Student: The target is a DNA repair protein from Allopontixanthobacter: MPLADPRFLTFVRSHFENAREERLHVTYLDSAGHYLADETLATGLTHCAATRARTLFAKAMAADAKGFILAHNHPSGICRPSEDDIRSTDRVRHLAAALDIPLIDHLIVTTAHIYSMQSGRLL

The starting binder is a nanobody: QVQLVESGGGLVQAGGSLRLSCAASGFTDFTLTEAWYRQAPGKEREWVAAISLILGTIKYADSVKGRFTISRDNAKNTVYLQMNSLKPEDTAVYYCYVRTRREYWGQGTQVTVSA

Predicted structure:
């Protein structure tokens, strides 16, 4: 079951401990699915979406990533994607495909649950 | 204190089998990848087999597909490499590798395959 390993989910949750605002986080992988690096891309959404995408892919290229996983939290506790989450994820997915660095999944994290946008299910 | 302890190496005739073990302990960060690498004399260290805990996938280098099997025992926190149909070109020092945000390597175990 991809992305369901408890150790990976604990790693994902660790990026949002005590977060009171939205954070966007990325994990970069090589072609074999091995961990390369992870970064917090945005906190408090002070940057426009284009700037976040530029940073995302610049870091992907610097790490020689062959794929990546996005995660962000909803401080509200609502563990499902907003319409903006869906649109921005679709934009990133298309850019990623064009660069041959695919988006593997986008995870939405709350205290109680983690939602996978790729599968459309809670993990 | 992080420890990776390999065992199971040795001398074996071509066509034989060996099972390598890597017992892991002392990790305070999250394990993301578990793998085996090998380094033959005069060559660069190369990847052999891996379990991605992120993707939940197992992958092998083309040179070992169908002959080697990586597995893990969660209760023992131990990773295994079952090596069957061994060839002289499999002769190398085999290294256990664990990736968290940091890289951890075992000390290596020698595998020697005689003709």
């Amino acid at each position: 079951m991809p992305l369901a390993d408890p150790r990976f989910l604990t790693f994902v949750r660790s990026h949002f401990e005590n977060a009171r605002e939205e954070r966007l986080h990325v994990t970069y992988l090589d072609s074999a699915g091995h961990y390369l690096a992870d970064e917090t891309l945005a906190t408090g959404l002070t940057h426009c979406a284009a700037t976040r995408a530029r940073t995302l892919f610049a870091k992907a290229m610097a790490a020689d990533a062959k794929g990546f996983i996005l995660a962000h939290n909803h401080p509200s506790g609502i563990c499902r994607p907003s319409e903006d989450d869906i649109r921005s994820t679709d934009r990133v997915r298309h850019l990623a495909a064009a660069l041959d660095i695919p988006l593997i999944d986008h995870l939405i994290v709350t205290t109680a649950h983690i939602y996978s946008m790729q599968s459309g299910r809670l993990l | 204190q992080v420890q990776l302890v390999e065992s199971g190496g040795g001398l074996v005739q071509a066509g034989g089998s060996l099972r390598l073990s890597c017992a892991a302990s002392g990790f305070t960060d999250f394990t993301l990848t578990e793998a085996w690498y090998r380094q033959a004399p005069g060559k660069e260290r190369e990847w052999v087999a891996a379990i991605s805990l992120i993707l939940g996938t197992i992958k092998y280098a083309d040179s070992v597909k169908g002959r080697f099997t990586i597995s893990r025992d969660n209760a023992k926190n131990t990773v295994y490499l079952q090596m069957n149909s061994l060839k002289p070109e499999d002769t190398a020092v085999y290294y256990c590798y664990v990736r968290t945000r940091r890289e951890y390597w075992g000390q290596g175990t020698q595998v020697t395959v005689s003709a």

Tutor: However plausible they seem, the structures and binding effects we discuss are all computed, not measured.

Student: Numbering straight along each chain, the first round is T100R in the binder's CDR3, where threonine only grazes target Y35. In your view, is that a gain or a loss for binding?

Tutor: A predicted loss, so the starting design remains the parent, the one we build on. The variant has no reliable pose, which leaves no contacts to explain the drop.

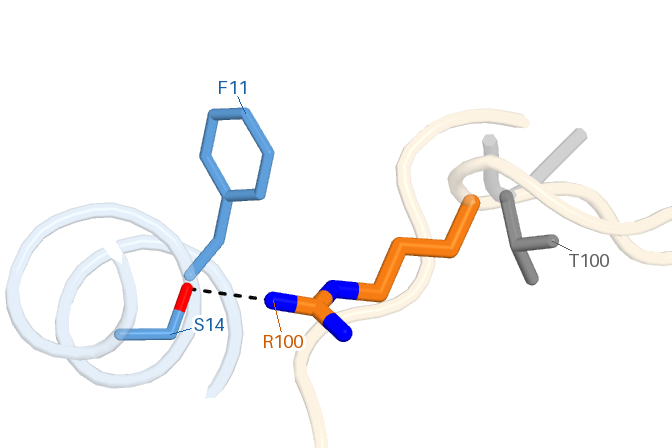
T100R near target F11 and S14, with the old side chain gray, the new one orange and target residues blue. Only one of the repeated predictions is pictured each time, with dashes for its possible hydrogen bonds; a bond that most other predictions lack is treated as absent in the text.

Student: In CDR2, I51 has no steady contact with the target. Does I51Y reduce binding?

Tutor: No, it increases predicted binding, and this becomes the parent. Tyrosine forms a hydrogen bond with target D5. Its longer reach and hydroxyl probably let it engage an acidic loop residue that isoleucine cannot.

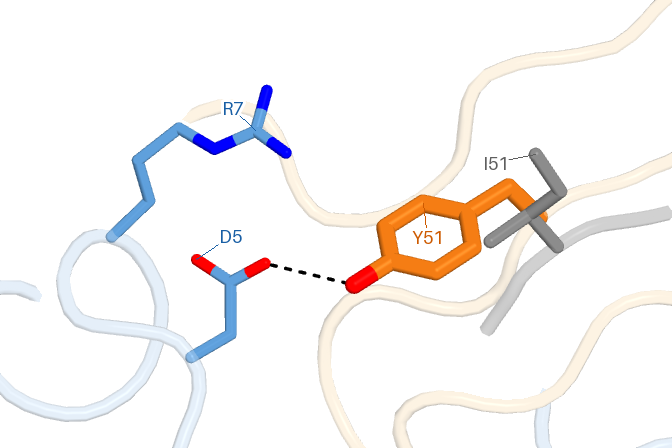
I51Y with target D5 and R7.

Student: I'm thinking about L55Q with R101G. In CDR2, L55 rests against target L29, G33 and I104. In CDR3, R101 lies against target Y35 and forms a salt bridge with D38. Worth it?

Tutor: Probably not; binding is predicted to fall sharply, and the parent stays. No dependable pose emerges. Putting a polar amide on a greasy patch and removing a charge pair could both hurt.

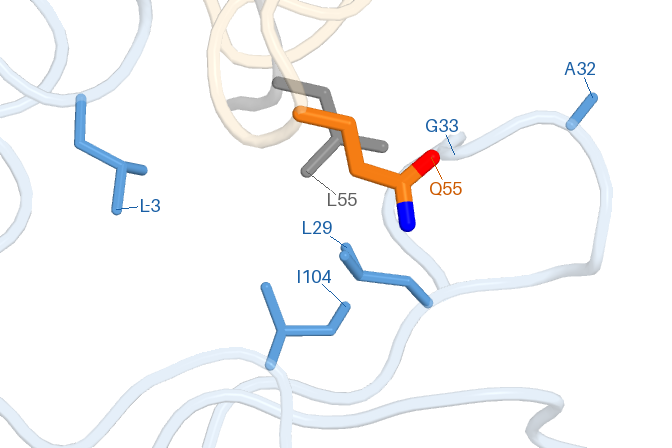
L55Q with target L3, L29, A32, G33 and I104.

Student: CDR2's I54 touches target F8, L29 and Y35 and shares a backbone hydrogen bond with L3, while binder K59 just brushes target S31 and A32. Is I54V with K59R a help, a hindrance or neither?

Tutor: A help, by prediction, and both carry forward. Valine keeps only the F8 and L29 contacts, while arginine settles against target A32. A closer fit to that loop may outweigh what is lost, but neither replacement can claim the credit alone.

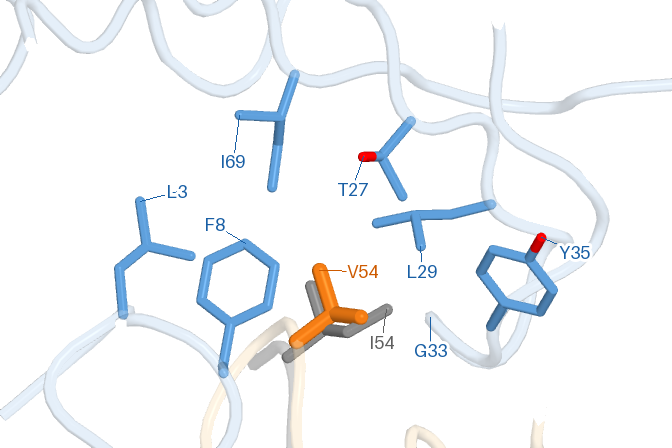
I54V with target residues including L3, F8, L29 and Y35.

Student: CDR1's L32 sits against target F11 and Y35, and CDR2's L53 against target D5 and R7. Can I order L32F with L53Q without worrying about losing binding?

Tutor: No, predicted binding drops steeply, so keep the parent. Phenylalanine adds target T27 and L29 to its contacts, and glutamine hydrogen-bonds to R7, but the pose shifts. Binder F30 trades target T10 and S14 for D5, R7 and F8, and binder E34 loses its salt bridge to R7. The new contacts seem to cost a better overall fit.

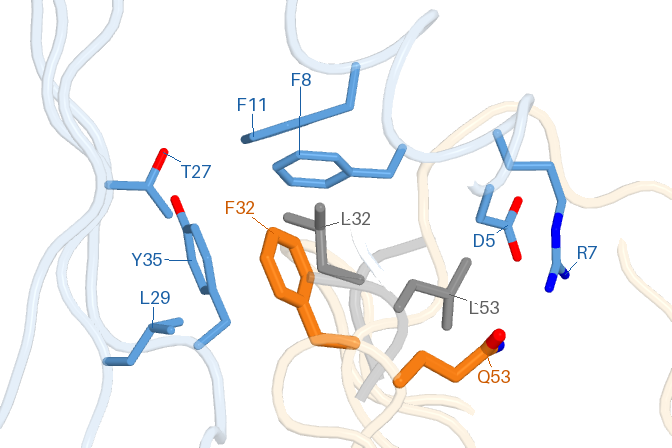
L32F and L53Q with target residues including R7, F11, T27, L29 and Y35.

Student: A50 in CDR2 hardly reaches target H34. Does A50S render the binder less effective?

Tutor: No, it is modelled as more effective and becomes the parent. Serine lies against H34 and hydrogen-bonds to it. Binder T33 also gains a hydrogen bond to the backbone of target Y35, and binder V54 meets target I69. A small hydroxyl may suit the histidine, though that doesn't make it essential.

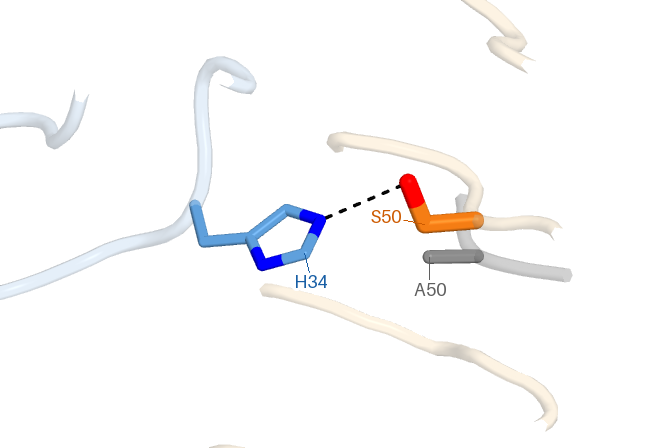
A50S with target H34.

Student: Neither T31 in CDR1 nor E103 in CDR3 steadily touches the target. Would you call T31I with E103A a gain or a loss?

Tutor: Seemingly neither; the prediction is a wash, and the parent stands. Neither new side chain engages the target, which probably explains it, although binder V54 loses touch with target I69.

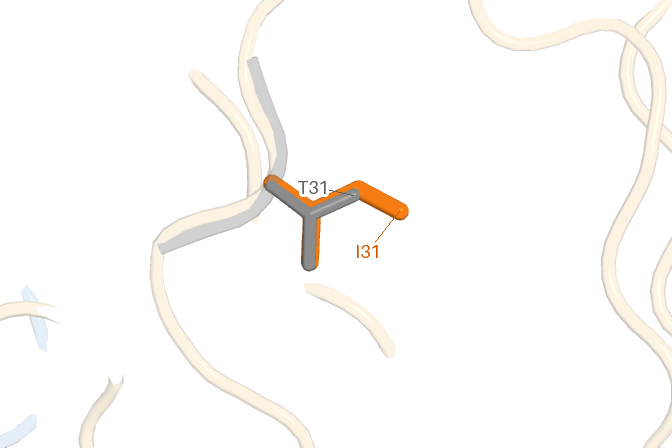
T31I, with no target residue near enough to draw.

Student: CDR1's E34 forms a salt bridge with target R7. Binder R59 touches target A32 and hydrogen-bonds to the backbone of S31. Does E34W with R59V reduce binding?

Tutor: Yes, it greatly reduces predicted binding, so neither is kept. Tryptophan finds no steady contact, and valine scarcely reaches A32. Binder Y51, V54 and framework R72 also lose packing against target D5, I69 and R7, respectively. Giving up two polar anchors is the likely cause.

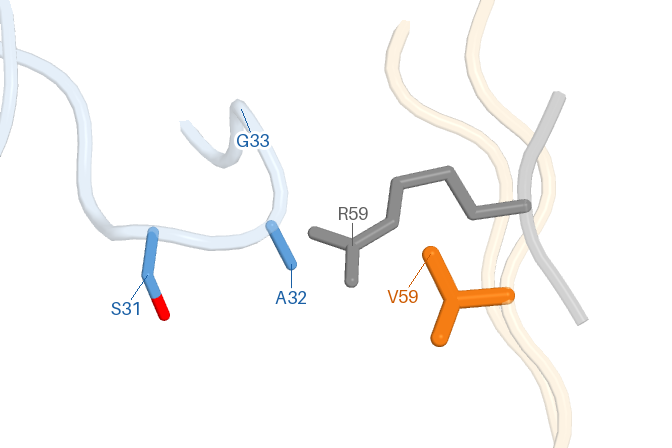
R59V with target S31, A32 and G33.

Student: Now I'm considering L32E with Y51R. Binder L32 touches target F11 and Y35, while binder Y51 leans on target D5 and hydrogen-bonds to it. Worth trying?

Tutor: Probably not; a large fall in binding is predicted, and we keep the parent. The pose is too uncertain to read. Burying a carboxylate between aromatic rings could be costly, and arginine need not replace tyrosine well just because D5 is acidic.

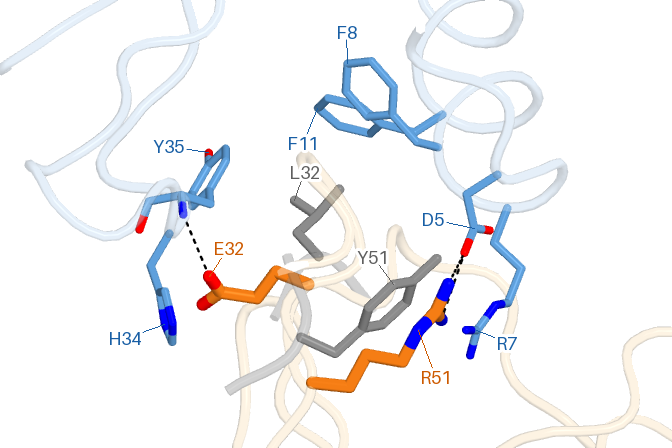
L32E and Y51R with target residues including D5, F11 and Y35.

Student: Binder L53 contacts target D5 and R7, while binder E103 has no steady partner. What's your verdict on L53V with E103A: help, hindrance or neither?

Tutor: A predicted help, giving a new parent. Valine keeps D5 and R7 and adds target F8, although binder V54 loses target I69. The compact valine may fit this spot better. A103 makes no steady contact and was part of a neutral pair earlier, so L53V is the likelier contributor, though it isn't isolated.

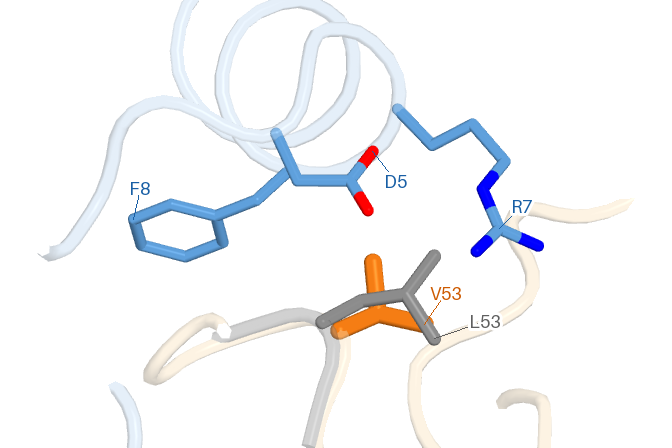
L53V with target D5, R7 and F8.

Student: Binder L32 lies against target F11 and Y35. CDR3's R99 also touches Y35 and hydrogen-bonds to the backbone of target L36. Can I order L32I with R99Y and expect to keep binding?

Tutor: No, binding is expected to drop heavily, so the parent is unchanged. Without a trustworthy pose, I can only suggest that altered branching at 32, a rigid ring at 99, or both disturb the fit around Y35.

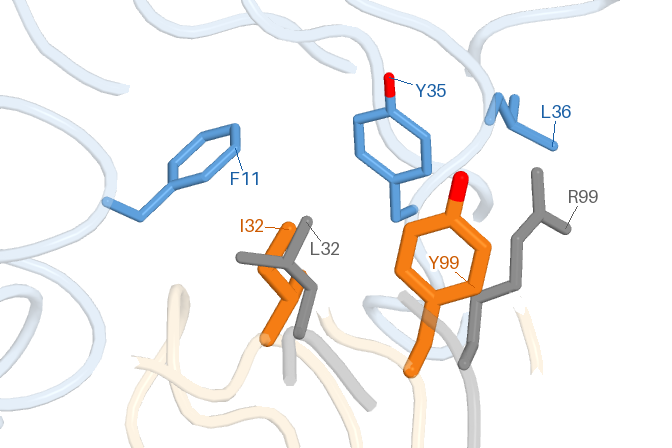
L32I and R99Y with target F11, Y35 and L36.

Student: CDR1's F30 covers T10, F11 and S14 on a target helix, and binder L32 meets target F11 and Y35. Does F30R with L32A make the binder less effective?

Tutor: Yes, far less effective in the prediction, and both are dropped. The binder cannot be placed with confidence. Adding a charge and shrinking the leucine plausibly strips the hydrophobic cover from F11.

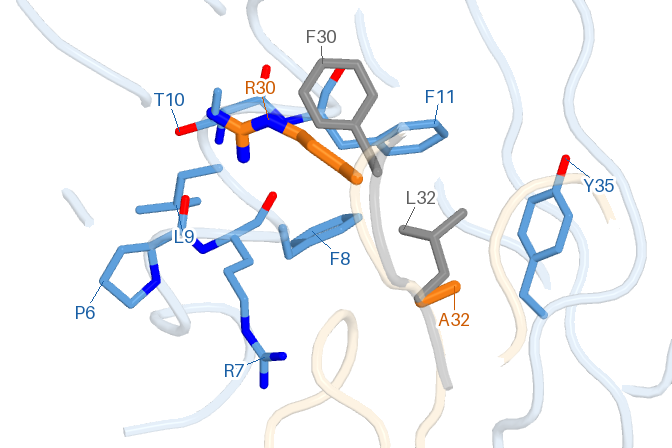
F30R and L32A laid onto the parent's pose, with target residues including T10, F11 and Y35.

Student: Y51I with V54I restores two starting residues. Binder Y51 hydrogen-bonds to target D5, and binder V54 touches target F8 and L29. Do you see a gain or a loss?

Tutor: A computed loss, so Y51 and V54 stay. I54 keeps both contacts and adds target Y35, and binder R101 gains a hydrogen bond to target H15, but I51 has no steady partner. Losing D5 probably matters, since tyrosine helped on its own earlier.

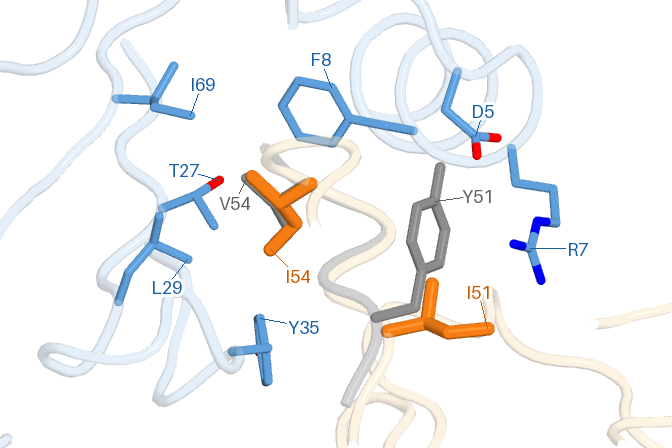
Y51I and V54I with target residues including D5, F8, L29 and Y35.

Student: Binder R101 rests on target Y35 and pairs with D38. Does R101G alone reduce binding?

Tutor: Yes, it reduces predicted binding, and arginine stays. Glycine loses the salt bridge and only skims Y35, which likely accounts for it. The larger drop alongside L55Q suggests that glutamine did harm too, although the parents differ.

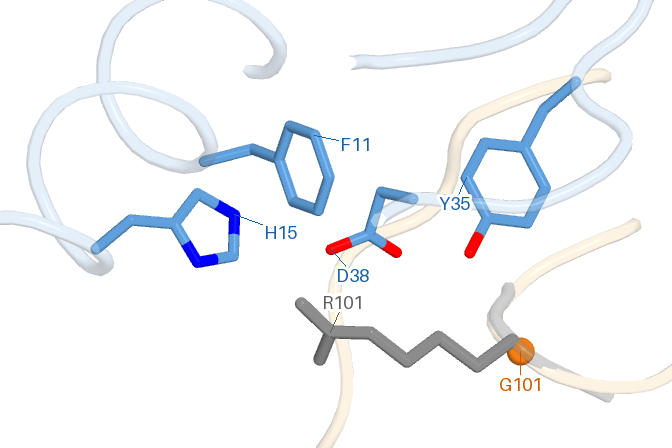
R101G with target F11, H15, Y35 and D38.

Student: CDR2's S52 nestles against target G33 and hydrogen-bonds to its backbone. Is S52V worth it?

Tutor: Probably not; binding is predicted to fall, so serine stays. Valine still touches G33 but has no hydroxyl for the bond. Binder Y51 also loses target D5, and binder R59 its bond to target S31, suggesting that serine helps position the whole loop.

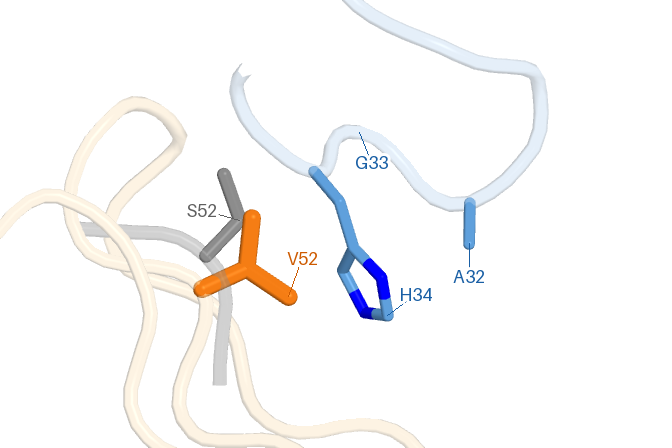
S52V with target A32, G33 and H34.

Student: Binder S50 touches target H34 and hydrogen-bonds to it. Could you give me your verdict on going back with S50A: help, hindrance or neither?

Tutor: Neither, really, as modelled, and the parent keeps serine. Alanine hardly meets H34, binder T33 loses its bond to target Y35, and binder Y51 and S52 lose some packing. The contacts don't explain why this is tolerated when A50S helped earlier; the benefit may depend on the surrounding sequence.

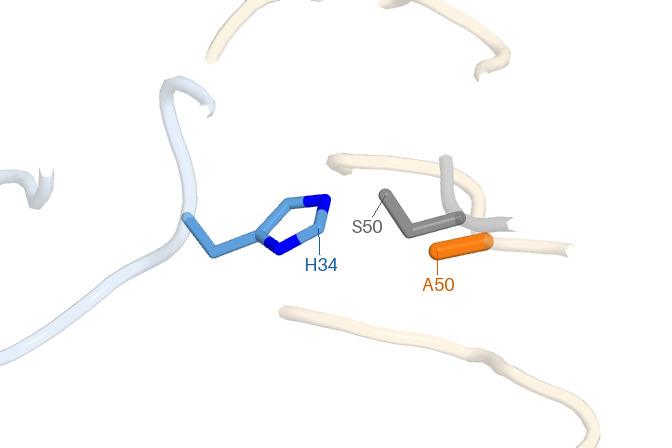
S50A with target H34.

Student: Binder F30 lies along target T10, F11 and S14. Can I order F30Y without worrying about binding?

Tutor: Yes, predicted binding holds steady, though the parent retains F30. Tyrosine touches the same three residues, so the ring probably does the work and the hydroxyl adds little.

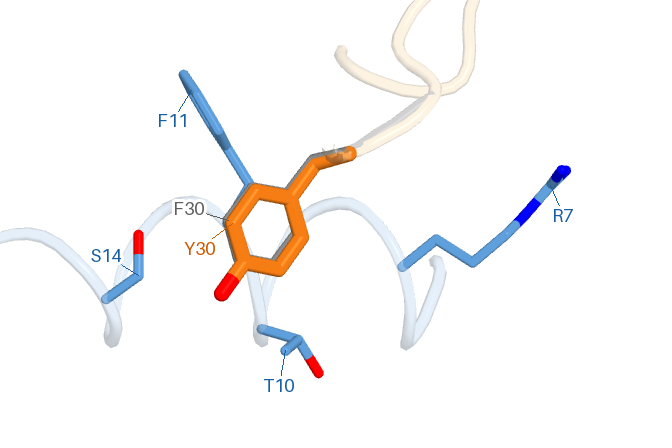
F30Y with target R7, T10, F11 and S14.

Student: Binder E34 has its salt bridge to target R7. Does E34F render the binder less effective?

Tutor: Yes, much less effective by prediction, so glutamate stays. Phenylalanine merely brushes R7. Binder W47 gains contact with target H34, but binder Y51 and R72 lose packing on target D5 and R7. The negative charge likely holds R7 in place and may ease its repulsion from R72.

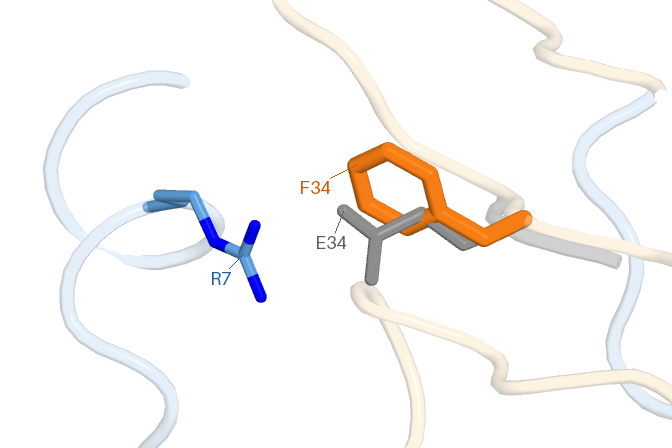
E34F with target R7.

Student: Binder F30 contacts target T10, F11 and S14, and binder L55 contacts target L29, G33 and I104. Is F30I with L55M a gain or a loss, in your view?

Tutor: Seemingly a wash for predicted binding, so neither is adopted. Isoleucine trades S14 for target R7, and methionine keeps leucine's partners. Binder R101 gains a hydrogen bond to target H15, while binder T33 loses one and Y51 and S52 lose some packing. Staying hydrophobic may be enough at both sites.

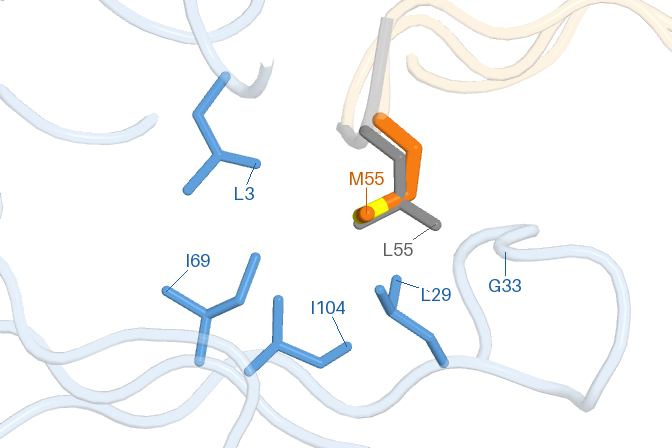
L55M with target L3, L29, G33, I69 and I104.

Student: Which design comes out best overall?

Tutor: The one carrying A50S, I51Y, L53V, I54V, K59R and E103A. It has a confidently modelled interface and is predicted to bind far better than the start: QVQLVESGGGLVQAGGSLRLSCAASGFTDFTLTEAWYRQAPGKEREWVASYSVVLGTIRYADSVKGRFTISRDNAKNTVYLQMNSLKPEDTAVYYCYVRTRRAYWGQGTQVTVSA

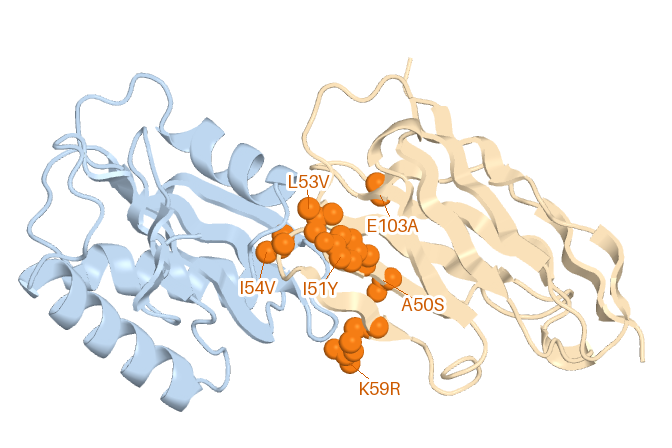
The final complex, with the target pale blue, the binder pale orange and side chains that differ from the start as orange spheres.

Student: So what does this target want from a binder?

Tutor: The predictions favor hydrophobic cover over target F8, F11, L29, Y35 and I104. The binder supplies it with leucine at 32, valines at 53 and 54, an aromatic or isoleucine at 30, and leucine or methionine at 55. Every variant replacing L32 fares much worse, though each carries a second replacement.

Around that patch, they favor specific polar partners: binder E34 for target R7, Y51 for D5 and R101 for D38, with binder S52, R59 and R99 bonding to the target's backbone. Either serine or alanine serves at 50 in the final design.

They argue against aromatics at binder position 34, valine at 52, arginine at 100, glycine at 101 and, less certainly, charges or amides on the hydrophobic patch. Extra contacts appear to be a poor trade when they shift the pose away from its polar anchors.